User: What is the starting design, and how does it sit on its target, a bacterial DNA-binding transcriptional regulator of the MarR family?

Target: MTPGPARDDGRDPSGTASEEPLTKEDFEALARFRSAIRRYLRFSEETVRQHDVTPQQYQLLLALKGFPGREWATVRELAERLQLRHHSVVELVTRAQGQDLVARAPDPDDRRAVRVTLTARGDALLGRLAALHRDELRRMDAALTLPAWHESA

Starting minibinder: DAGRMTKRQLFLNMAALKILYDELMSGNGFVHEFIYSLFQKFVRRIRRGTDDPEIHELLDEYEREVNQ

Co-folded model of the target and the binder:
Amino acid sequence: MTPGPARDDGRDPSGTASEEPLTKEDFEALARFRSAIRRYLRFSEETVRQHDVTPQQYQLLLALKGFPGREWATVRELAERLQLRHHSVVELVTRAQGQDLVARAPDPDDRRAVRVTLTARGDALLGRLAALHRDELRRMDAALTLPAWHESA
Amino acid sequence: DAGRMTKRQLFLNMAALKILYDELMSGNGFVHEFIYSLFQKFVRRIRRGTDDPEIHELLDEYEREVNQ
């Protein structure tokens, strides 16, 4: 079997074999993937709002719970992890503290730093929200995993 | 070998990665953790699926911008 000129895009007689074009089915799969992503994000926003939490607060709680090797993080470390400016994280932590979801404490090793931890209420709320997100992801599994497109033989 | 992508598979995975990248860059300054984890999974999959240096440079750029 030799490659034909049409497979090599049909430009130059000295060209090489062309790439196989994407099919309609490929575009349908990409559209389903994009739709699933947007549907999940809408679900997440609605779910956290129903629990009086913003998407930003949810991400803060996740960052704290998942912070490597510790049960706390400084405001600077959270800013780096969340990709936010320092003052935005200060505001976010202040609001979360006002809802009793996190607490501040002085850092004993650096008097200029503030440690942030989850409260018991914050940890319980995070657990509930995380379970709801996990359950939704399970319902969407096939659309979000994006199949390997194996056409053949 | 078993982990290598065809050109078609590479294009489709790169297109999906671009969808994830666009969501991460448009998220009002916040990165939804699941979307980020899925982005990282696709980056790892593509890195394993090709040795093309231009693709690896593009993945490096995407990661820098997402983590910025």

Expert: Every structure and effect here is a computed prediction, with no experiment to confirm it.

The binder has three helices. The first lays Leu12, Ala15, Ala16, Ile19 and Leu20 along a hydrophobic stretch of the target formed by Leu22, Leu30, Phe33 and Ile37, while binder Arg8 makes a salt bridge with target Asp26. The second adds Phe34, Ile35, Leu38 and Phe42, extending the contact to target Tyr40, Leu41, Leu137, Leu144 and Leu146. The loop between them meets a more polar area around target Ser44 and Gln56, and the binder's C-terminal end reaches target Gln83.

User: Each round mutates the binder and is compared with the incumbent, the best design up to then. What does Phe30Tyr do?

Expert: Computed binding stays about level. In the binder's loop, phenylalanine rests against target Gln56 and Leu84, whereas tyrosine lies against Pro55, Gln56 and Gln59. The ring trades neighbours without evident gain, and the starting design remains the incumbent.

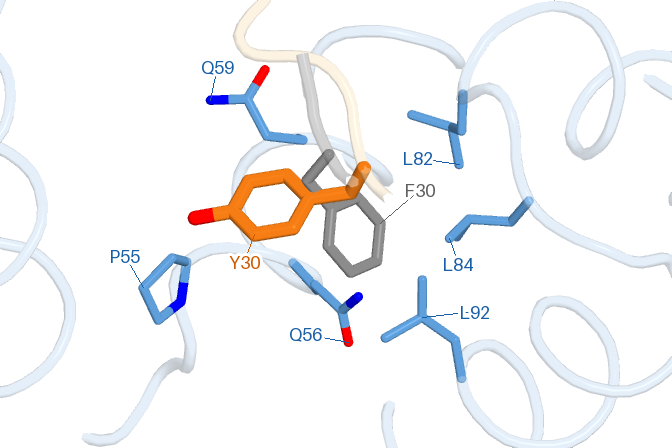
Phe30Tyr near target Pro55, Gln56, Gln59 and Leu84, with the old side chain gray, the new one orange and target residues blue. Only one of the repeated predictions is pictured each time, with dashes for its possible hydrogen bonds; a bond that most other predictions lack is treated as absent in the text.

User: And Gln9Glu + Ser26Ala + Phe30Tyr + Val31Ile?

Expert: The predicted effect is neutral, so none is kept. Tyr30 settles as before, and Ile31 leans on target Gln83 where valine only grazed Gln59. Glu9 and Ala26 make no lasting contact. Binder Arg48 gains a salt bridge with target Glu151, but these changes bring no net benefit.

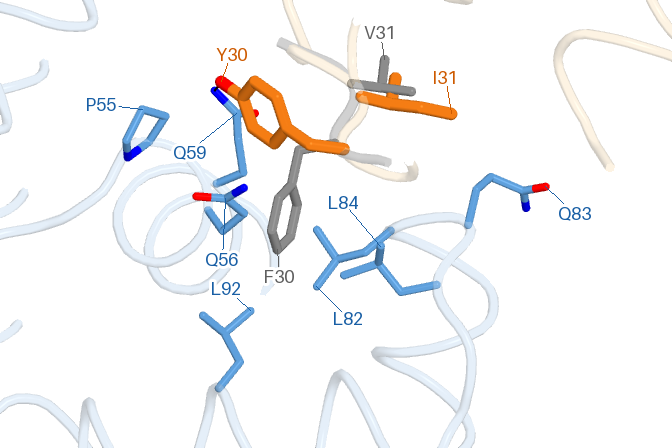
Phe30Tyr and Val31Ile near target Pro55, Gln56, Gln59 and Gln83.

User: What about His32Asp?

Expert: It is predicted to boost binding and becomes the incumbent. This loop position still touches target Leu41, but its hydrogen bond moves from target Ser44 to Gln59. A short carboxylate is a good acceptor for a glutamine amide, which may explain the gain. Nearby, binder Phe30 leaves target Leu84.

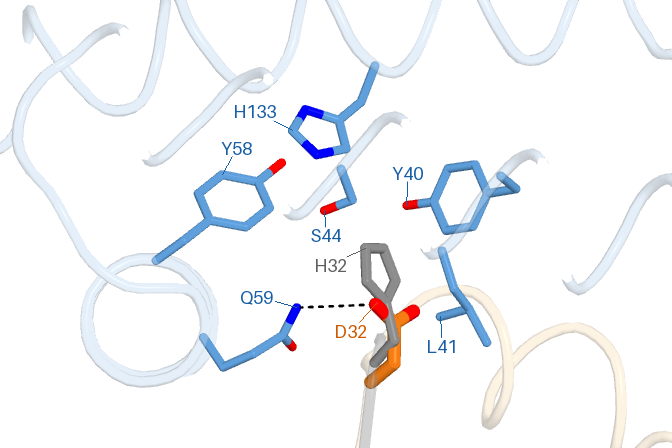
His32Asp among target Tyr40, Leu41, Ser44 and Gln59.

User: How does Phe30Tyr fare with Asp32 in place?

Expert: It comes out ahead in the prediction and is carried forward. Both rings lie against target Pro55, Gln56 and Gln59, but with tyrosine the backbone of binder Gly29 gains a hydrogen bond to Gln56. Asp32 may have settled the loop in a shape that suits the more polar ring, so a mutation's value can depend on its neighbours.

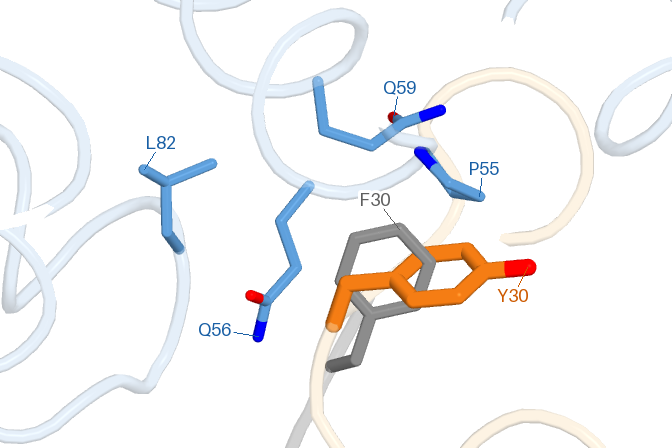
Phe30Tyr beside target Pro55, Gln56 and Gln59.

User: Does Phe42Tyr change anything?

Expert: Predicted binding hardly moves, and Phe42 stays. On the second helix, the ring keeps its contact with target Phe33 and loses Leu146. The hydroxyl seems tolerated but finds no hydrogen-bond partner on the target.

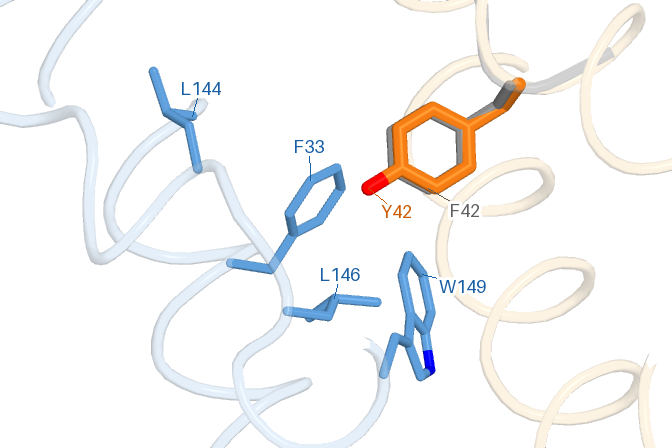
Phe42Tyr near target Phe33, Leu144, Leu146 and Trp149.

User: What happens with Asn67Gln?

Expert: The prediction is a tie, so the incumbent stands. At the end of the third helix, asparagine only brushes target Gln83, while the glutamine variant makes a backbone hydrogen bond to it. A bond so close to the chain's end may be too mobile to add much.

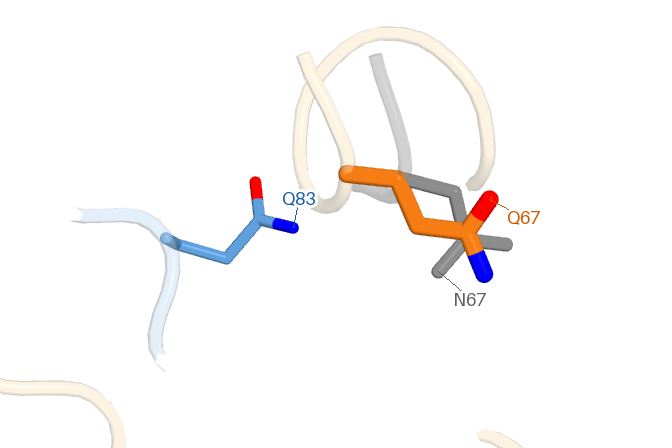
Asn67Gln beside target Gln83.

User: And Lys7Gln?

Expert: Computed binding is essentially unchanged, and the mutation is dropped. Either side chain, at the start of the first helix, touches target Glu19, suggesting that the positive charge matters little. Binder Val31 also loses contact with target Gln83.

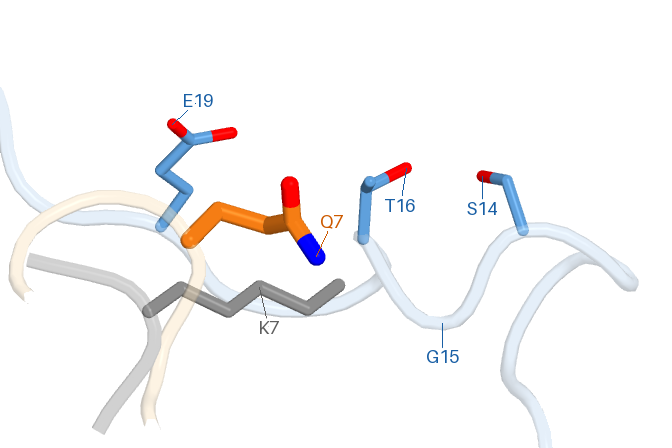
Lys7Gln near target Thr16 and Glu19.

User: What does Gln9Met + Asn13Ala + Glu23Leu + Val66Ser do?

Expert: This set is predicted to diminish binding and is discarded. Binder Gln9 lies against target Trp149 and hydrogen-bonds to its backbone, whereas methionine lacks that polar group and moves to Ala148. Trp149 now meets binder Ala13, Phe42 and Arg45 and leaves Leu12. Leu23 keeps glutamate's contacts with target Ile37 and Leu41, while Ser66 loses valine's backbone hydrogen bond to target Gln83. The lost bonds may contribute, but no single mutation can be blamed.

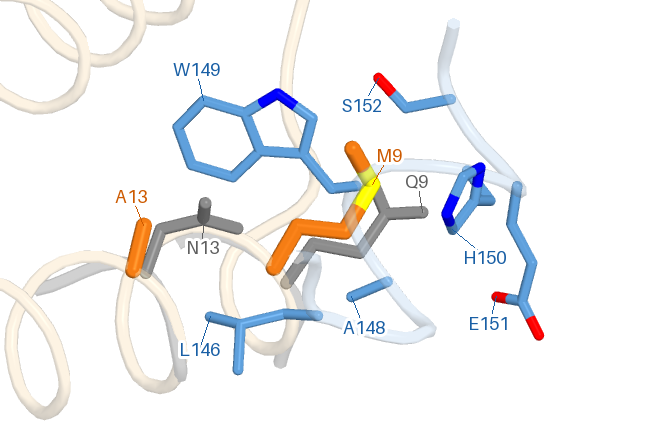
Gln9Met and Asn13Ala near target Ala148 and Trp149.

User: How about Leu38Phe?

Expert: Computed binding goes down, so Leu38 stays. From the second helix, leucine touches target Phe33, and phenylalanine reaches Ile37 and Leu144 as well. The added contacts do not explain the loss, though the rigid ring may crowd a space that leucine already fills.

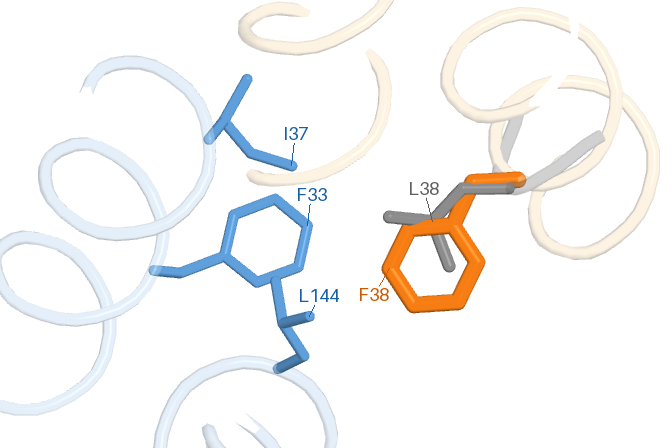
Leu38Phe among target Phe33, Ile37 and Leu144.

User: What is the result for Ala15Met?

Expert: The predicted effect is negligible, and alanine is retained. Both residues sit against target Leu30 from the first helix, while target Trp149 swaps binder Leu12 for Arg45. There appears to be room for a longer side chain here, but no reward for it.

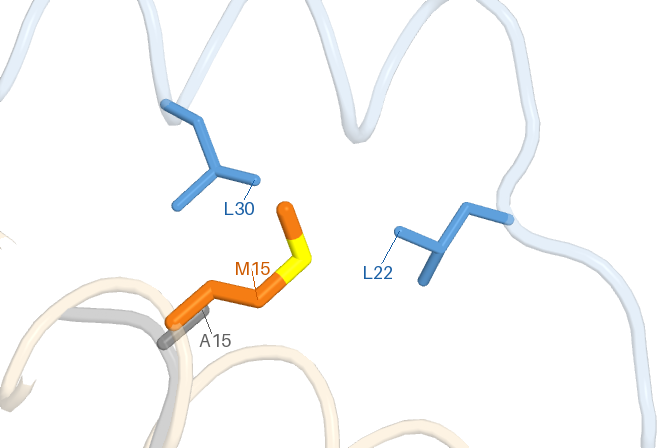
Ala15Met beside target Leu22 and Leu30.

User: And Leu12Ile + Tyr21Phe + Asp32Asn + Ile46Leu?

Expert: The variant is predicted to bind more weakly and is set aside. Ile12 keeps target Leu22 and Asp26 but gives up Leu30 and Trp149 for Pro147. Uncharged Asn32 loses the hydrogen bond to target Gln59 and only skims Leu41. Binder positions 21 and 46 stay clear of the target, and Val31 gains a backbone hydrogen bond with target Leu82. Positions 12 and 32 are plausible causes, though neither is isolated.

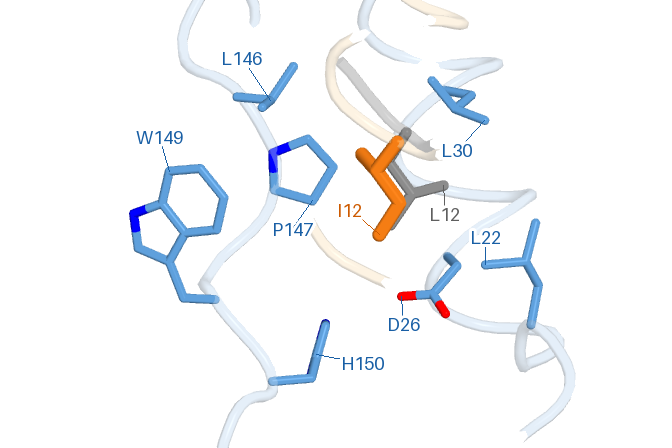
Leu12Ile near target Leu22, Asp26, Leu30, Pro147 and Trp149.

User: What about Arg8His + Leu20Phe + Gly29Leu + Phe34Trp?

Expert: It falls far behind in the prediction, and the incumbent holds. His8 makes a hydrogen bond to target Asp26 in place of the salt bridge, and Leu29 loses the backbone bond to target Gln56. Trp34 leaves target Tyr40, Leu137 and Leu144 for His133, while Phe20 still meets target Phe33 and Ile37. The whole binder shifts, with its Ile19 leaving target Phe33 and its Glu23 moving from target Leu41 to Arg34 and Arg38. The added bulk may prevent proper seating, but this round cannot apportion the damage.

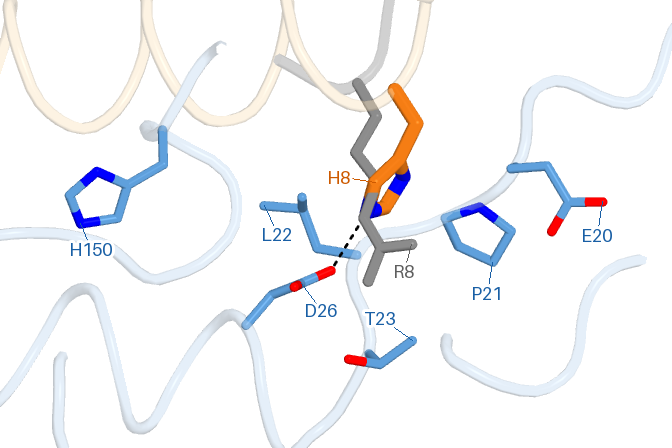
Arg8His near target Glu20, Leu22 and Asp26.

User: What does Ile35Gln do?

Expert: The predicted effect is strongly negative, so Ile35 remains. On the second helix, isoleucine nestles against target Ile37 and Leu41. With glutamine, the binder has no reliable placement, so its new contacts cannot be read. A polar amide probably suits this greasy patch poorly.

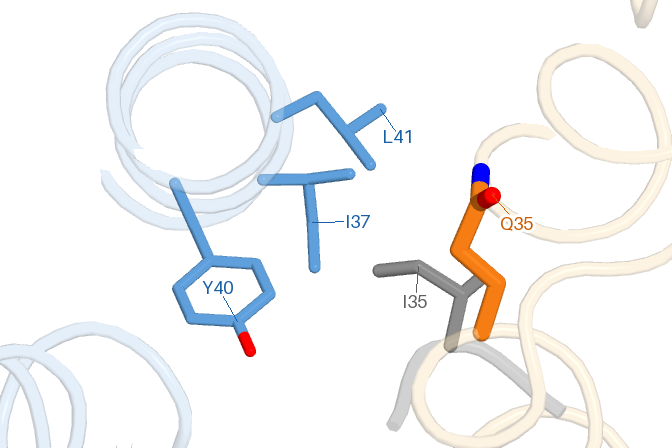
Ile35Gln near target Ile37, Tyr40 and Leu41.

User: And Gln9Glu alone?

Expert: It draws level in the prediction and is not adopted. Glutamate still lies against target Trp149 but loses the hydrogen bond to its backbone. That bond looks dispensable, so its loss alone is unlikely to explain the decline of the set containing Gln9Met.

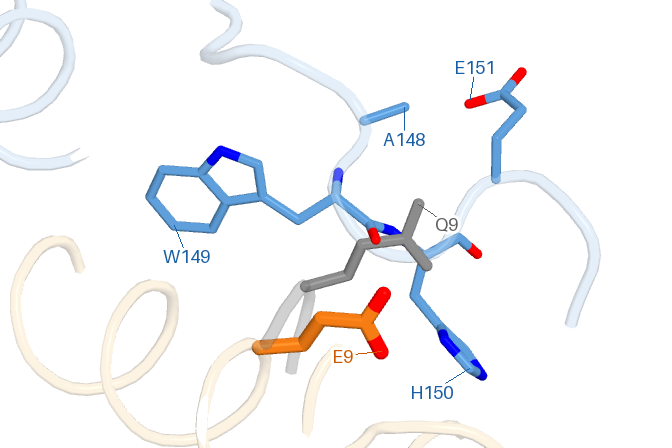
Gln9Glu beside target Ala148 and Trp149.

User: How does Leu20Tyr fare?

Expert: Computed binding drops sharply, and leucine stays. Tyrosine touches target Phe33 and Ile37 from the first helix, as leucine does, but binder Ile35 loses Ile37, and binder Leu38 and Phe42 lose Phe33. The larger ring seems to wedge the second helix away from the target.

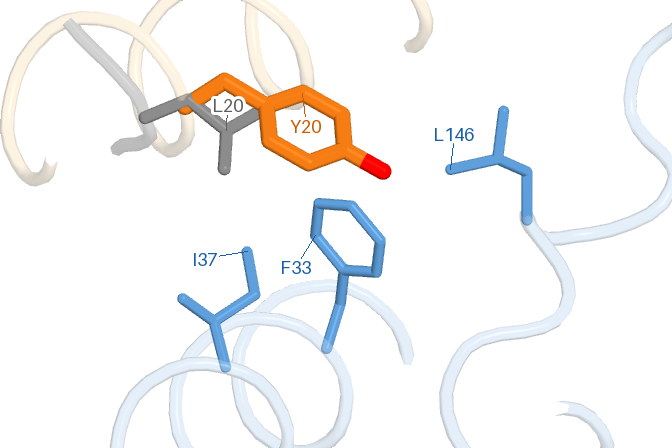
Leu20Tyr against target Phe33 and Ile37.

User: What about Phe34Arg?

Expert: It is predicted to bind much more weakly and is rejected. Phenylalanine on the second helix fits among target Tyr40, Leu137 and Leu144. Arginine reaches Tyr40 and Leu137 but loses Leu144, and putting a charge in this hydrophobic pocket is probably costly.

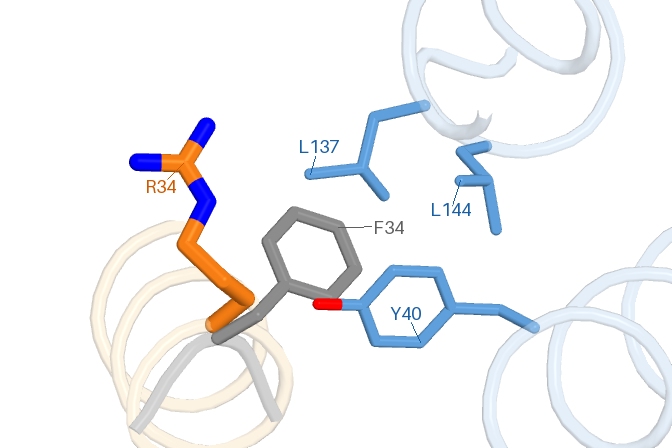
Phe34Arg among target Tyr40, Leu137 and Leu144.

User: And Leu20Phe by itself?

Expert: It is predicted to diminish binding greatly, so the incumbent is unchanged. The ring keeps target Phe33 and Ile37, but binder Leu38 and Phe42 again lose Phe33, and Gly29 loses its bond to target Gln56. Since phenylalanine has no hydroxyl, size or shape is the likely problem with both aromatics. This mutation could also account for much of the loss in the earlier set that contained it.

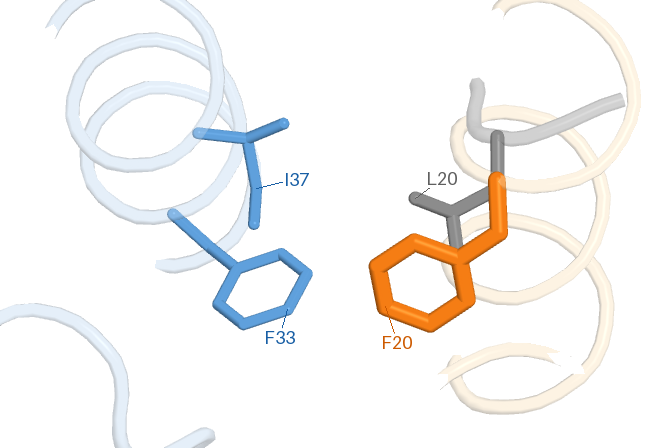
Leu20Phe against target Phe33 and Ile37.

User: What does Lys7Arg + Phe11Ala + Asn28Lys + Val31Ile do?

Expert: Computed binding goes up, and this set becomes the incumbent. On the first helix, Arg7 loosens the contact with target Glu19, and Ala11 still touches target Leu22 despite losing the ring. In the loop, Lys28 comes lightly against target Leu41 and Glu45, where asparagine had no regular partner, and Ile31 only grazes target Gln59 and Gln83. Binder Tyr30 gains a hydrogen bond to Glu45. That bond and a positive charge near the glutamate may help, but the credit belongs to the whole set.

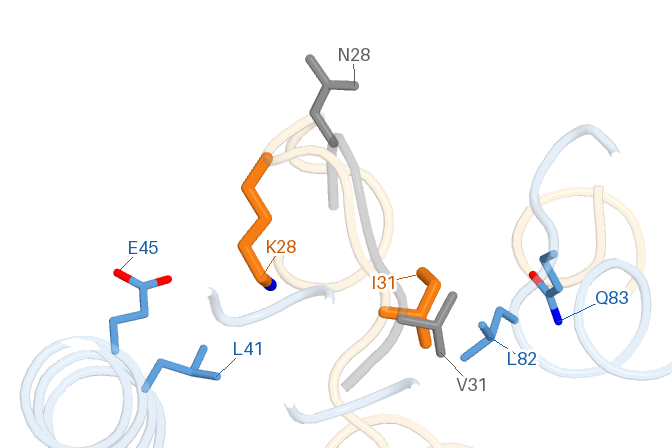
Val31Ile and Asn28Lys near target Leu41, Glu45 and Gln83.

User: And Ala15Glu?

Expert: Predicted binding is much the same, so alanine stays. Glutamate keeps the contact with target Leu30, and binder Asp32 regains a hydrogen bond to target Gln59. With methionine also tolerated, position 15 probably lies at the rim, where a side chain can reach water.

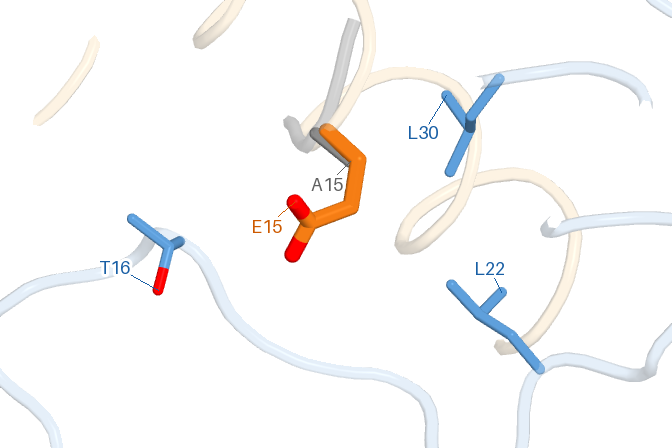
Ala15Glu near target Leu22 and Leu30.

User: Which design is best overall?

Expert: It is the one carrying Lys7Arg + Phe11Ala + Asn28Lys + Phe30Tyr + Val31Ile + His32Asp. It is predicted to bind far more tightly than the starting design, and its interface is modelled with confidence.

Final design: DAGRMTRRQLALNMAALKILYDELMSGKGYIDEFIYSLFQKFVRRIRRGTDDPEIHELLDEYEREVNQ

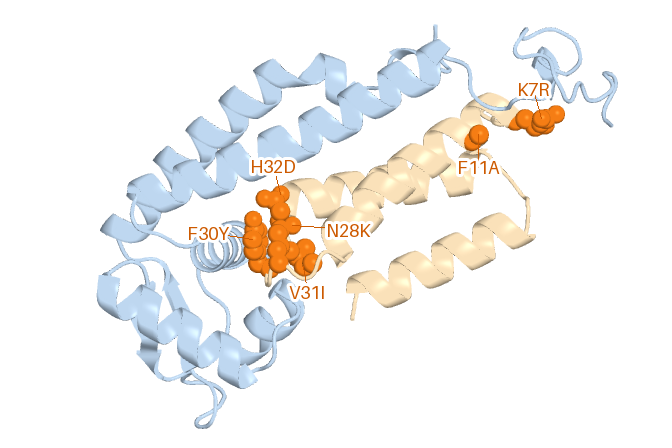
The whole final complex, with the target pale blue, the binder pale orange and side chains that differ from the start as orange spheres.

User: So what does this target want from a binder?

Expert: The predictions favor a closely fitted hydrophobic core. That means leucine at binder positions 20 and 38 against target Phe33, isoleucine at 35 against target Ile37 and Leu41, and phenylalanine at 34 among target Tyr40, Leu137 and Leu144. Binder Leu12, Ile19 and Phe42 extend this surface, and Arg8 pairs with target Asp26, though their individual worth is less certain.

The predicted gains all involve the binder's loop, where polar groups are favored. Aspartate at 32 accepts a hydrogen bond from target Gln59 or, in the final model, Tyr40. Alongside it, tyrosine at 30 lies against target Pro55 and Gln56 and bonds to Glu45, with Lys28 nearby. Binder positions 7, 9, 15 and 67 tolerate the single substitutions tried.

The predictions argue against aromatic rings at 20 or 38, a charge at 34 and a polar side chain at 35. In this core, fit appears to matter more than added bulk or extra contacts.